# Side-chain changes in a minibinder against a 14-3-3 protein

The target, a 14-3-3 domain-containing protein from Bilateria: MDKNELVQKAKLAEQAERYDDMAACMKSVTEQGAELSNEERNLLSVAYKNVVGARRSSWRVVSSIEQKTEGAEKKQQMAREYREKIETELRDICNDVLAFKDMLYSAQDQAPSVEAL

The starting minibinder, 93 residues long: PPSRPPLYLEREVRRRDGTTVNLKLLLDPEYFLFFFYEDSDGRLVPPPNFYSKDEDLTVDEFLDKAIEEVEDELGEDDPEVASEVISILRRFL

Here is the predicted structure of the unmutated complex.
């Protein structure tokens, strides 16, 4: 798919508050290997802030339920399993974000820099 | 003045309880900070957060705000990791 079409779809997804779709579009843009424009970096940032934020919010709710289900072993087990599912989604999102470093830096001349420390 | 390029690093952080976590941090100073850390089994502890820069902030304002939020989120629960992240961010100021 053309990068300009992916960016336009990402903008539509943002307006529709469909941030999983927005993130998928911007992930596809990064996978095309070209250096991201300022607009594309902003769209990527907005998308991933929202998808991470949604999972964090869900995680907090389910963790609270897990803690509050004293004496209800089956309910607590279900809450734990659902929390673990959310954590798996977060790990996948972490992997997505880490892959962006390869697209953000490698287009020019940089290995990951430790000299900033 | 020159721009501030994106930064990626990985760093082991030893916590007060003697355990070690692997911090992974990606900073694009104009747009976002993302970090998380994993225990020795690769589990996320705690869930990661994505700190996005508002368009009306300068880079310095963003980094100052990110430092404040890291301290608020982790300062009591995981002070060694909070200190490490804040130290990294302050080198950009």
């Amino acid at each position: 798919m053309d990068k300009n079409e992916l960016v336009q779809k990402a903008k539509l997804a943002e307006q529709a508050e469909r941030y999983d779709d927005m993130a998928a579009c911007m992930k596809s843009v990064t996978e095309q290997g070209a250096e991201l424009s300022n607009e594309e970096r902003n769209l990527l940032s907005v998308a991933y802030k929202n998808v991470v934020g949604a999972r964090r919010s869900s995680w907090r709710v389910v963790s609270s339920i897990e803690q509050k289900t004293e004496g209800a072993e089956k309910k607590q087990q279900m809450a734990r399993e659902y929390r673990e599912k959310i954590e798996t989604e977060l790990r996948d999102i972490c992997n997505d974000v880490l892959a962006f470093k390869d697209m953000l830096y490698s287009a020019q001349d940089q290995a990951p820099s430790v000299e900033a420390l | 003045p020159p721009s501030r390029p994106p930064l990626y690093l990985e760093r082991e952080v030893r916590r007060r309880d003697g355990t070690t976590v692997n911090l992974k941090l990606l900073l694009d100073p104009e747009y976002f900070l993302f970090f998380f850390y994993e225990d020795s089994d690769g589990r996320l502890v705690p869930p990661p957060n994505f700190y996005s820069k508002d368009e009306d902030l300068t880079v310095d304002e963003f980094l100052d705000k990110a430092i404040e939020e890291v301290e608020d989120e982790l300062g009591e629960d995981d002070p060694e990791v909070a200190s490490e992240v804040i130290s990294i961010l302050r080198r950009f100021l």

The site is mostly helical. Target N38, R41, N42 and S45 form a polar patch, followed along the chain by Y48, K49 and V52, then R56, W59 and R60. A second stretch of the target presents L90, C94, V97 and L98, a nonpolar surface bordered by R91, K101 and Y105, and leads into a terminal loop. The binder meets the site mainly through its strands and loops.

All structures and outcomes here are computed, with each effect judged from a predicted interface and nothing measured in a lab. Each trial alters the best design so far, called the parent sequence.

## Trial 1: L to D at position 27, R to I at position 91

This pair is predicted to bind much more weakly than the parent sequence. Binder L27, in strand 2, has no stable target contact, and D27 only grazes target Y105. In helix 2, I91 loses the arginine's marginal contact with target L117. The binder also shifts on the target. A charge at position 27 may disturb the binder's own packing, but the direct contacts explain little.

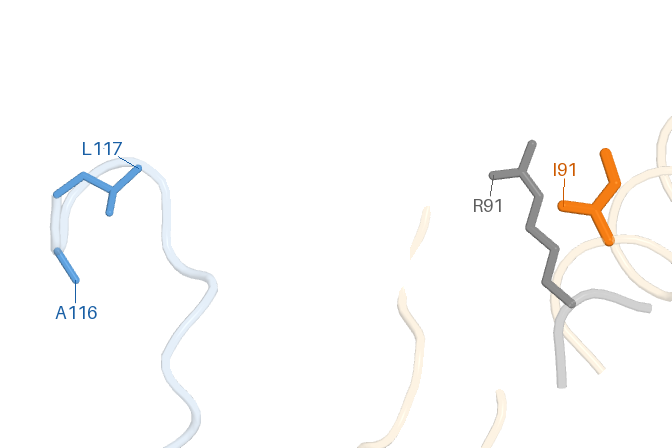
R to I at position 91 near target A116 and L117, with the old side chain gray, the new one orange and target residues blue. Dashes in these pictures mark polar contacts in a single prediction; the discussion ignores those that don't recur across predictions.

## Trial 2: Y to W at positions 8 and 31, P to W at position 47, S to Q at position 52

Predicted affinity decreases sharply. In the parent sequence, binder Y8 lies against target L98, K101 and Y105, Y31 covers the polar patch, P47 meets target W59 and L90, and S52 hydrogen-bonds to target S45. The variant cannot be placed reliably, so its contacts are unknown. Every replacement is larger, which makes crowding a plausible cause.

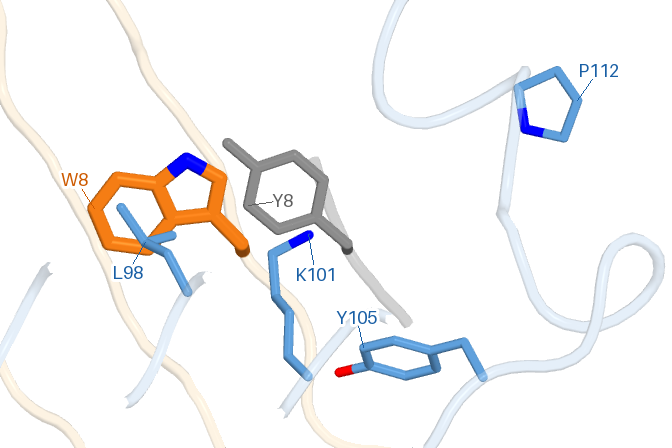
Y to W at position 8, with target L98, K101, Y105 and P112.

## Trial 3: P to E at position 48, E to Q at position 73

The calculation strongly disfavors these changes. Binder loop residue P48 rests on target L90 and C94 while its backbone hydrogen-bonds to target R56; E48 retains only the C94 contact. In helix 1, Q73 loses the glutamate's salt bridges to target R56 and R60. Neighboring binder P47 also leaves target W59, suggesting that the loop depends on proline's rigidity.

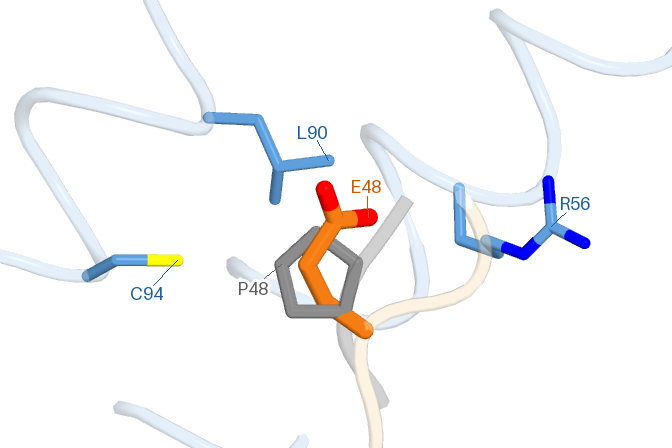
P to E at position 48, with target R56, L90 and C94.

## Trial 4: L to W at position 7, L to M at position 26, F to E at position 34, E to N at position 55

Together these are expected to reduce affinity greatly. Binder F34, in strand 3, covers target C94 and V97, whereas E34 reaches only V97. W7 trades a backbone hydrogen bond to target Y105 for contact with V114, M26 exchanges target Y105 for L98, and N55 loses the hydrogen bond to target N42. A carboxylate on a nonpolar surface is a likely cost, though it is not tested alone.

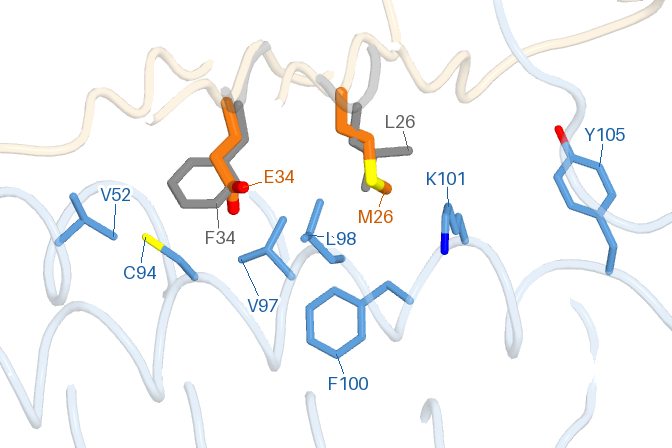
L to M at position 26 and F to E at position 34, with target residues including C94, V97, L98, K101 and Y105.

## Trial 5: L to F at position 7, K to A at position 24, N to T at position 49, E to D at position 55

Predicted affinity is essentially unchanged, and the parent sequence stays. Binder F7 and D55 lose the hydrogen bonds to target Y105 and N42, respectively. T49 skims target R56 as the asparagine did, and position 24 remains off the interface. Either those bonds matter little or a new contact between binder V45 and target W59 compensates.

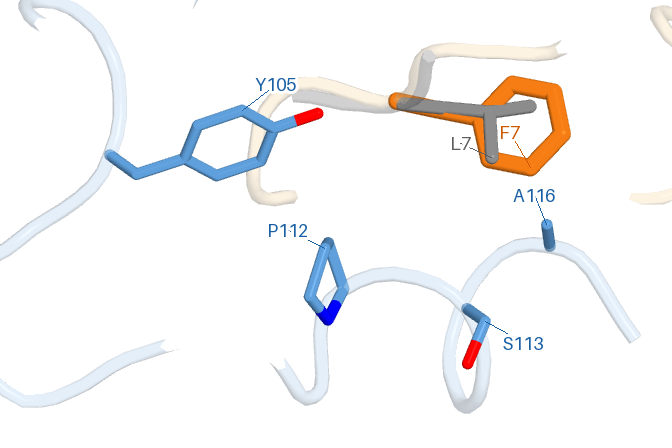
L to F at position 7, with target Y105, P112, S113 and A116.

## Trial 6: N to D at position 49, E to W at position 73

The pair is computed to be neutral and is not kept. Binder W73 gives up the salt bridges to target R56 and R60, while D49, in strand 4, forms its own with R56. The new bridge may substitute for the old ones. Alternatively, E73 is dispensable, which would point to position 48 as the problem in trial 3.

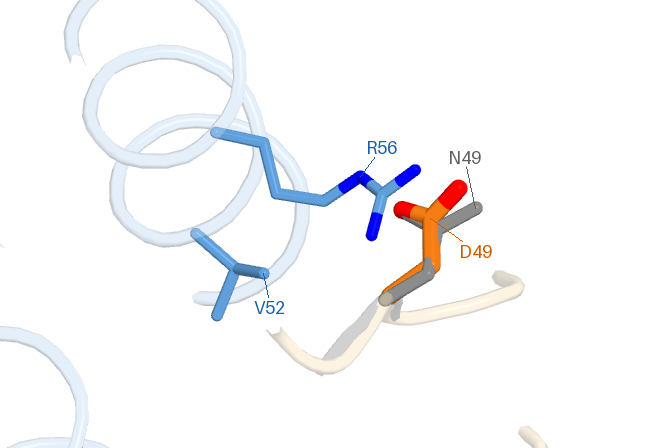
N to D at position 49, with target V52 and R56.

## Trial 7: P to R at position 5, S to A at position 52

This variant is predicted to bind more tightly and becomes the parent sequence. Binder loop residue P5 only brushes target Q110, whereas R5 hydrogen-bonds to the backbone of target D109. A52 replaces serine's hydrogen bond to target S45 with close packing and stays against K49. Elsewhere, binder D28 gains a hydrogen bond to target Y105 as binder Y8 releases that residue. Either change could supply the gain.

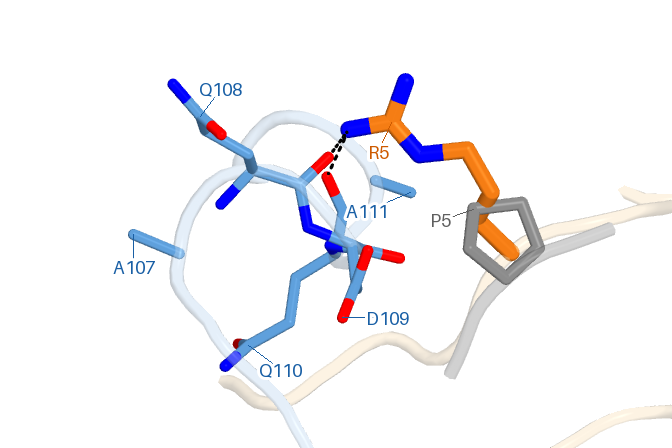
P to R at position 5, with target A107, Q108, D109, Q110 and A111.

## Trial 8: F to M at position 50, F to D at position 92

Predicted affinity decreases. Binder F50, in strand 4, spans from target S45, Y48, K49 and V52 across to V97. M50 keeps all but V97, so a flexible chain may fill this space less well than a ring. Position 92, in helix 2, has no lasting target contact in either form, although an aspartate there could unsettle the fold.

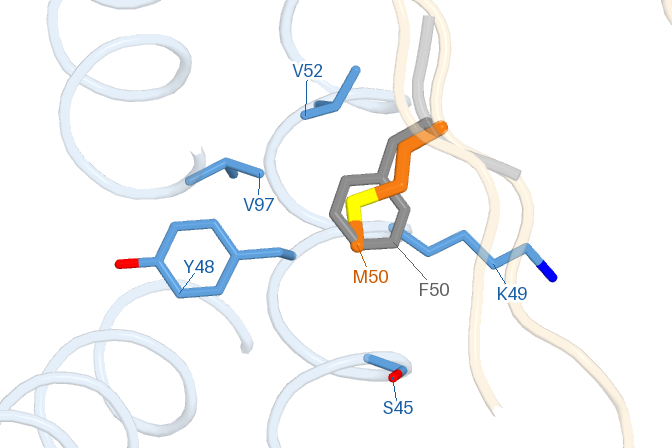
F to M at position 50, with target S45, Y48, K49, V52 and V97.

## Trial 9: R to Y at position 5, R to K at position 91

The calculation shows no clear preference, so neither change is kept. Binder Y5 loses the bond to target D109 and lightly touches L104 and Y105, while binder position 91 makes no stable contact before or after. The hydrogen bond from R5 therefore seems not to be essential.

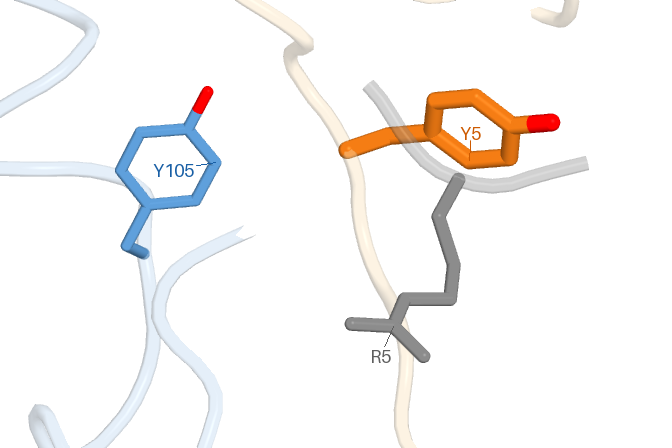
R to Y at position 5 near target Y105, with the old binder overlaid on the new pose.

## Trial 10: R to K at position 5, E to F at position 38

Much weaker binding is predicted. Binder K5 loses the bond to target D109, and F38 removes a loop salt bridge to target R91. The binder shifts, bringing its F35 and Y37 onto target C94 in place of F34. Since losing the D109 bond is tolerated in trial 9, position 38 is the likelier cause, and its salt bridge may help hold the strands in position on the target.

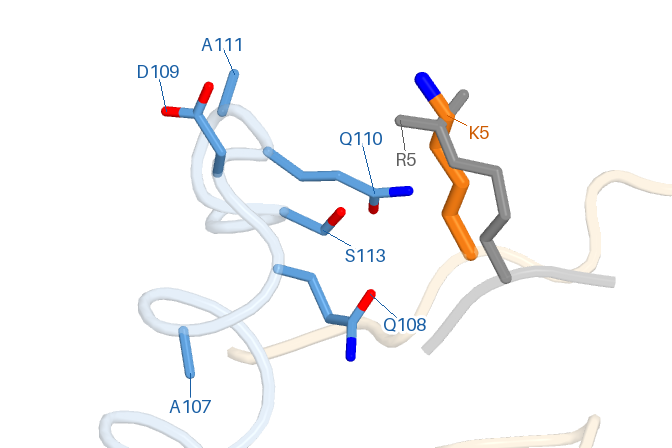
R to K at position 5, with target A107 through A111 and S113.

## Trial 11: L to F at position 9, Y to R at position 31, R to L at position 43, I to L at position 88

This set is computed to be highly unfavorable. Binder Y31 lies across target N38, R41 and N42, but R31 instead puts a positive charge beside R41, and binder D28 loses its salt bridge to that residue. L43 gives up a salt bridge to target E87, and the one between binder E38 and target R91 also goes. Positions 9 and 88 make little or no contact either way. Repulsion and lost charge pairs could both contribute.

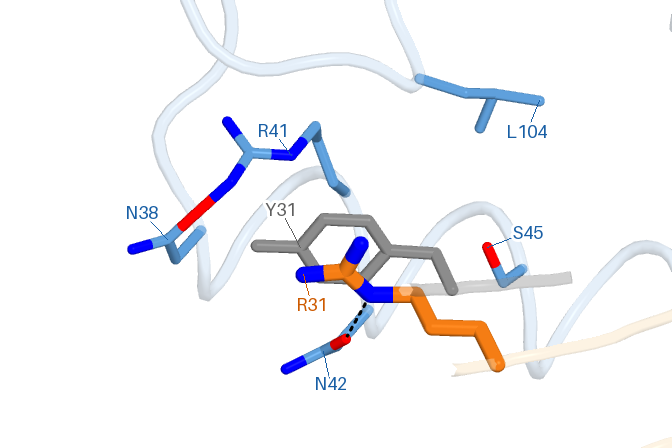
Y to R at position 31, with target N38, R41, N42, S45 and L104.

## Trial 12: F to K at position 34, L to I at position 44, P to L at position 48, F to L at position 50

Predicted affinity falls steeply. In the parent sequence, these binder residues together cover target L90, C94 and V97, with L44 also against target R91 and F50 reaching target Y48 and V52. No dependable placement emerges for the variant. Adding a charge while reshaping so much nonpolar packing probably spoils the fit, but the individual effects cannot be separated.

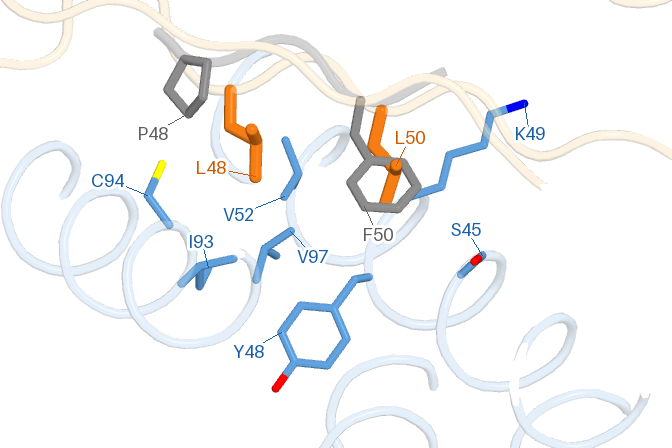
F to L at position 50 and P to L at position 48, with target S45, Y48, K49, V52, I93, C94 and V97.

## Trial 13: L to V at position 7, Y to F at position 31, N to L at position 49, Y to I at position 51

These changes are expected to enhance affinity, and all enter the parent sequence. Binder F31 loses tyrosine's hydrogen bond to target N38 but keeps its ring against N38, R41 and N42. L49 leans on target R56, where the parent's asparagine makes a hydrogen bond, and binder V45 gains contact with target W59. V7 and I51 have no persistent target contact. Nonpolar packing seems able to replace hydrogen bonds here, although no single change can take the credit.

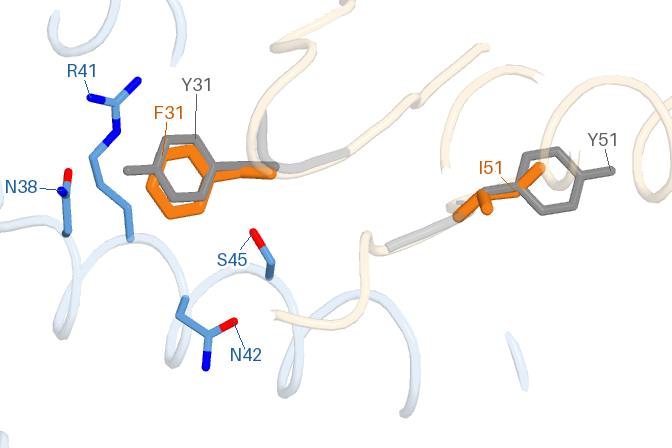
Y to F at position 31 and Y to I at position 51, with target N38, R41, N42 and S45.

## Trial 14: F to V at position 32, E to K at position 55

The calculation disfavors this pair. Binder F32, in strand 3, rests on target S45, which the shorter valine does not reach. In the loop, K55 loses the glutamate's hydrogen bond and packing with target N42. Binder F31 also trades target N38 for S45, so thinner coverage of the polar patch is a reasonable explanation.

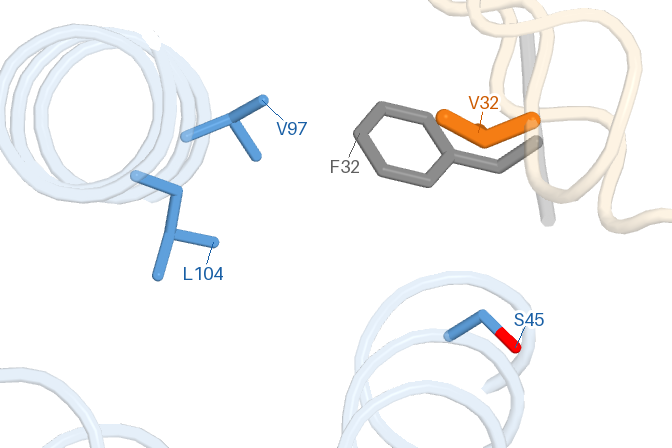
F to V at position 32, with target S45, V97 and L104.

## Trial 15: F to M at position 34, E to I at position 38, R to H at position 43, E to Y at position 55

The variant is predicted to bind more weakly. Binder M34 keeps target C94 and V97 and adds L98. The loop changes all remove contacts: I38 and H43 lose the salt bridges to target R91 and E87, and Y55 loses target N42. These polar losses look more costly than the methionine, in keeping with trials 10 and 11.

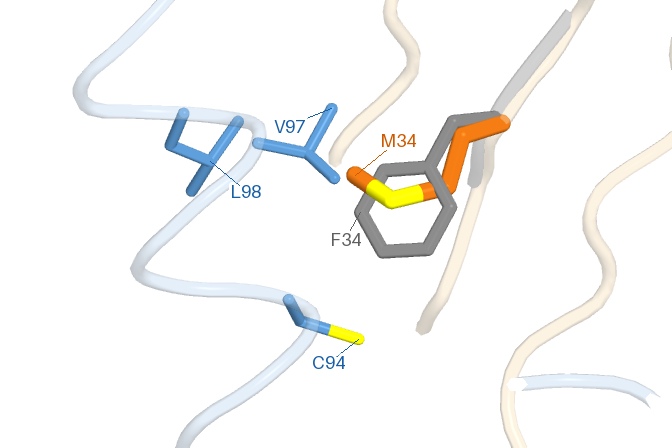
F to M at position 34, with target C94, V97 and L98.

## Trial 16: V to L at position 7, A to S at position 52

Restoring these starting residues leaves predicted affinity about level, and the parent sequence is retained. Binder L7 gains contact with target A111, while S52 sits against target S45 and K49 much as alanine does. Unless the two effects cancel, the earlier gains probably owe more to the other changes in trials 7 and 13.

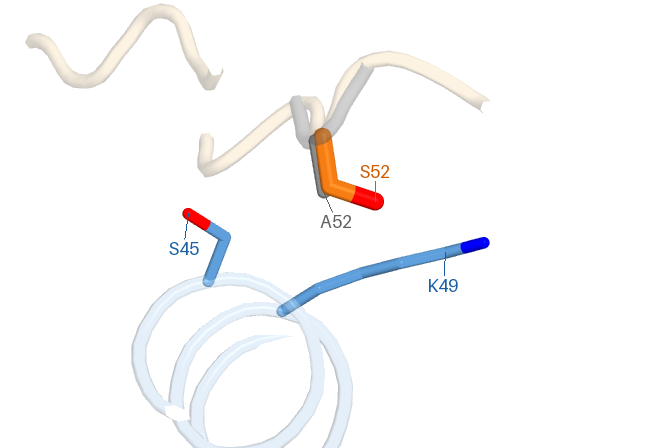
A to S at position 52, with target S45 and K49.

## The final design

The best design overall comes from trial 13: PPSRRPVYLEREVRRRDGTTVNLKLLLDPEFFLFFFYEDSDGRLVPPPLFIAKDEDLTVDEFLDKAIEEVEDELGEDDPEVASEVISILRRFL

It is predicted to bind more tightly than the start, with a confidently modelled interface. It carries P to R at position 5, L to V at position 7, Y to F at position 31, N to L at position 49, Y to I at position 51 and S to A at position 52.

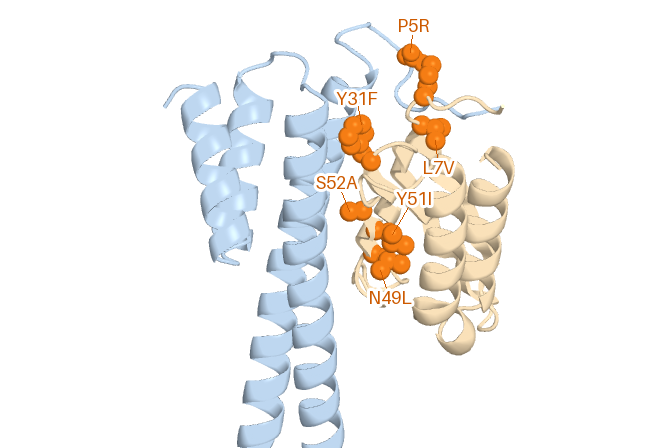
The final complex, with the target pale blue, the binder pale orange and side chains that differ from the start as orange spheres.

## What this target wants from a binder

Because every trial combines changes, preferences at single positions are inferences. The predictions favor a nonpolar center: binder F34 and F36 over target C94, V97 and L98, F50 against target Y48 and V52, and the loop bearing L44, P47 and P48 against target R56, W59 and L90. At the polar patch, they favor aromatic rings at binder positions 31 and 32. Leucine at position 49 suits target R56, and either alanine or serine fits at position 52.

Around that center, the predictions favor keeping complementary partners: binder D28 with target R41, binder E38 with target R91, and binder R43 with target E87. An acidic residue at position 55 also appears to suit target N42. Binder positions 5, 7 and 73 each tolerate replacement in some combinations.

The calculation disfavors designs that put a charge at binder position 34, place arginine beside target R41, replace P48 or F50, strip the loop salt bridges, or enlarge several already packed side chains at once.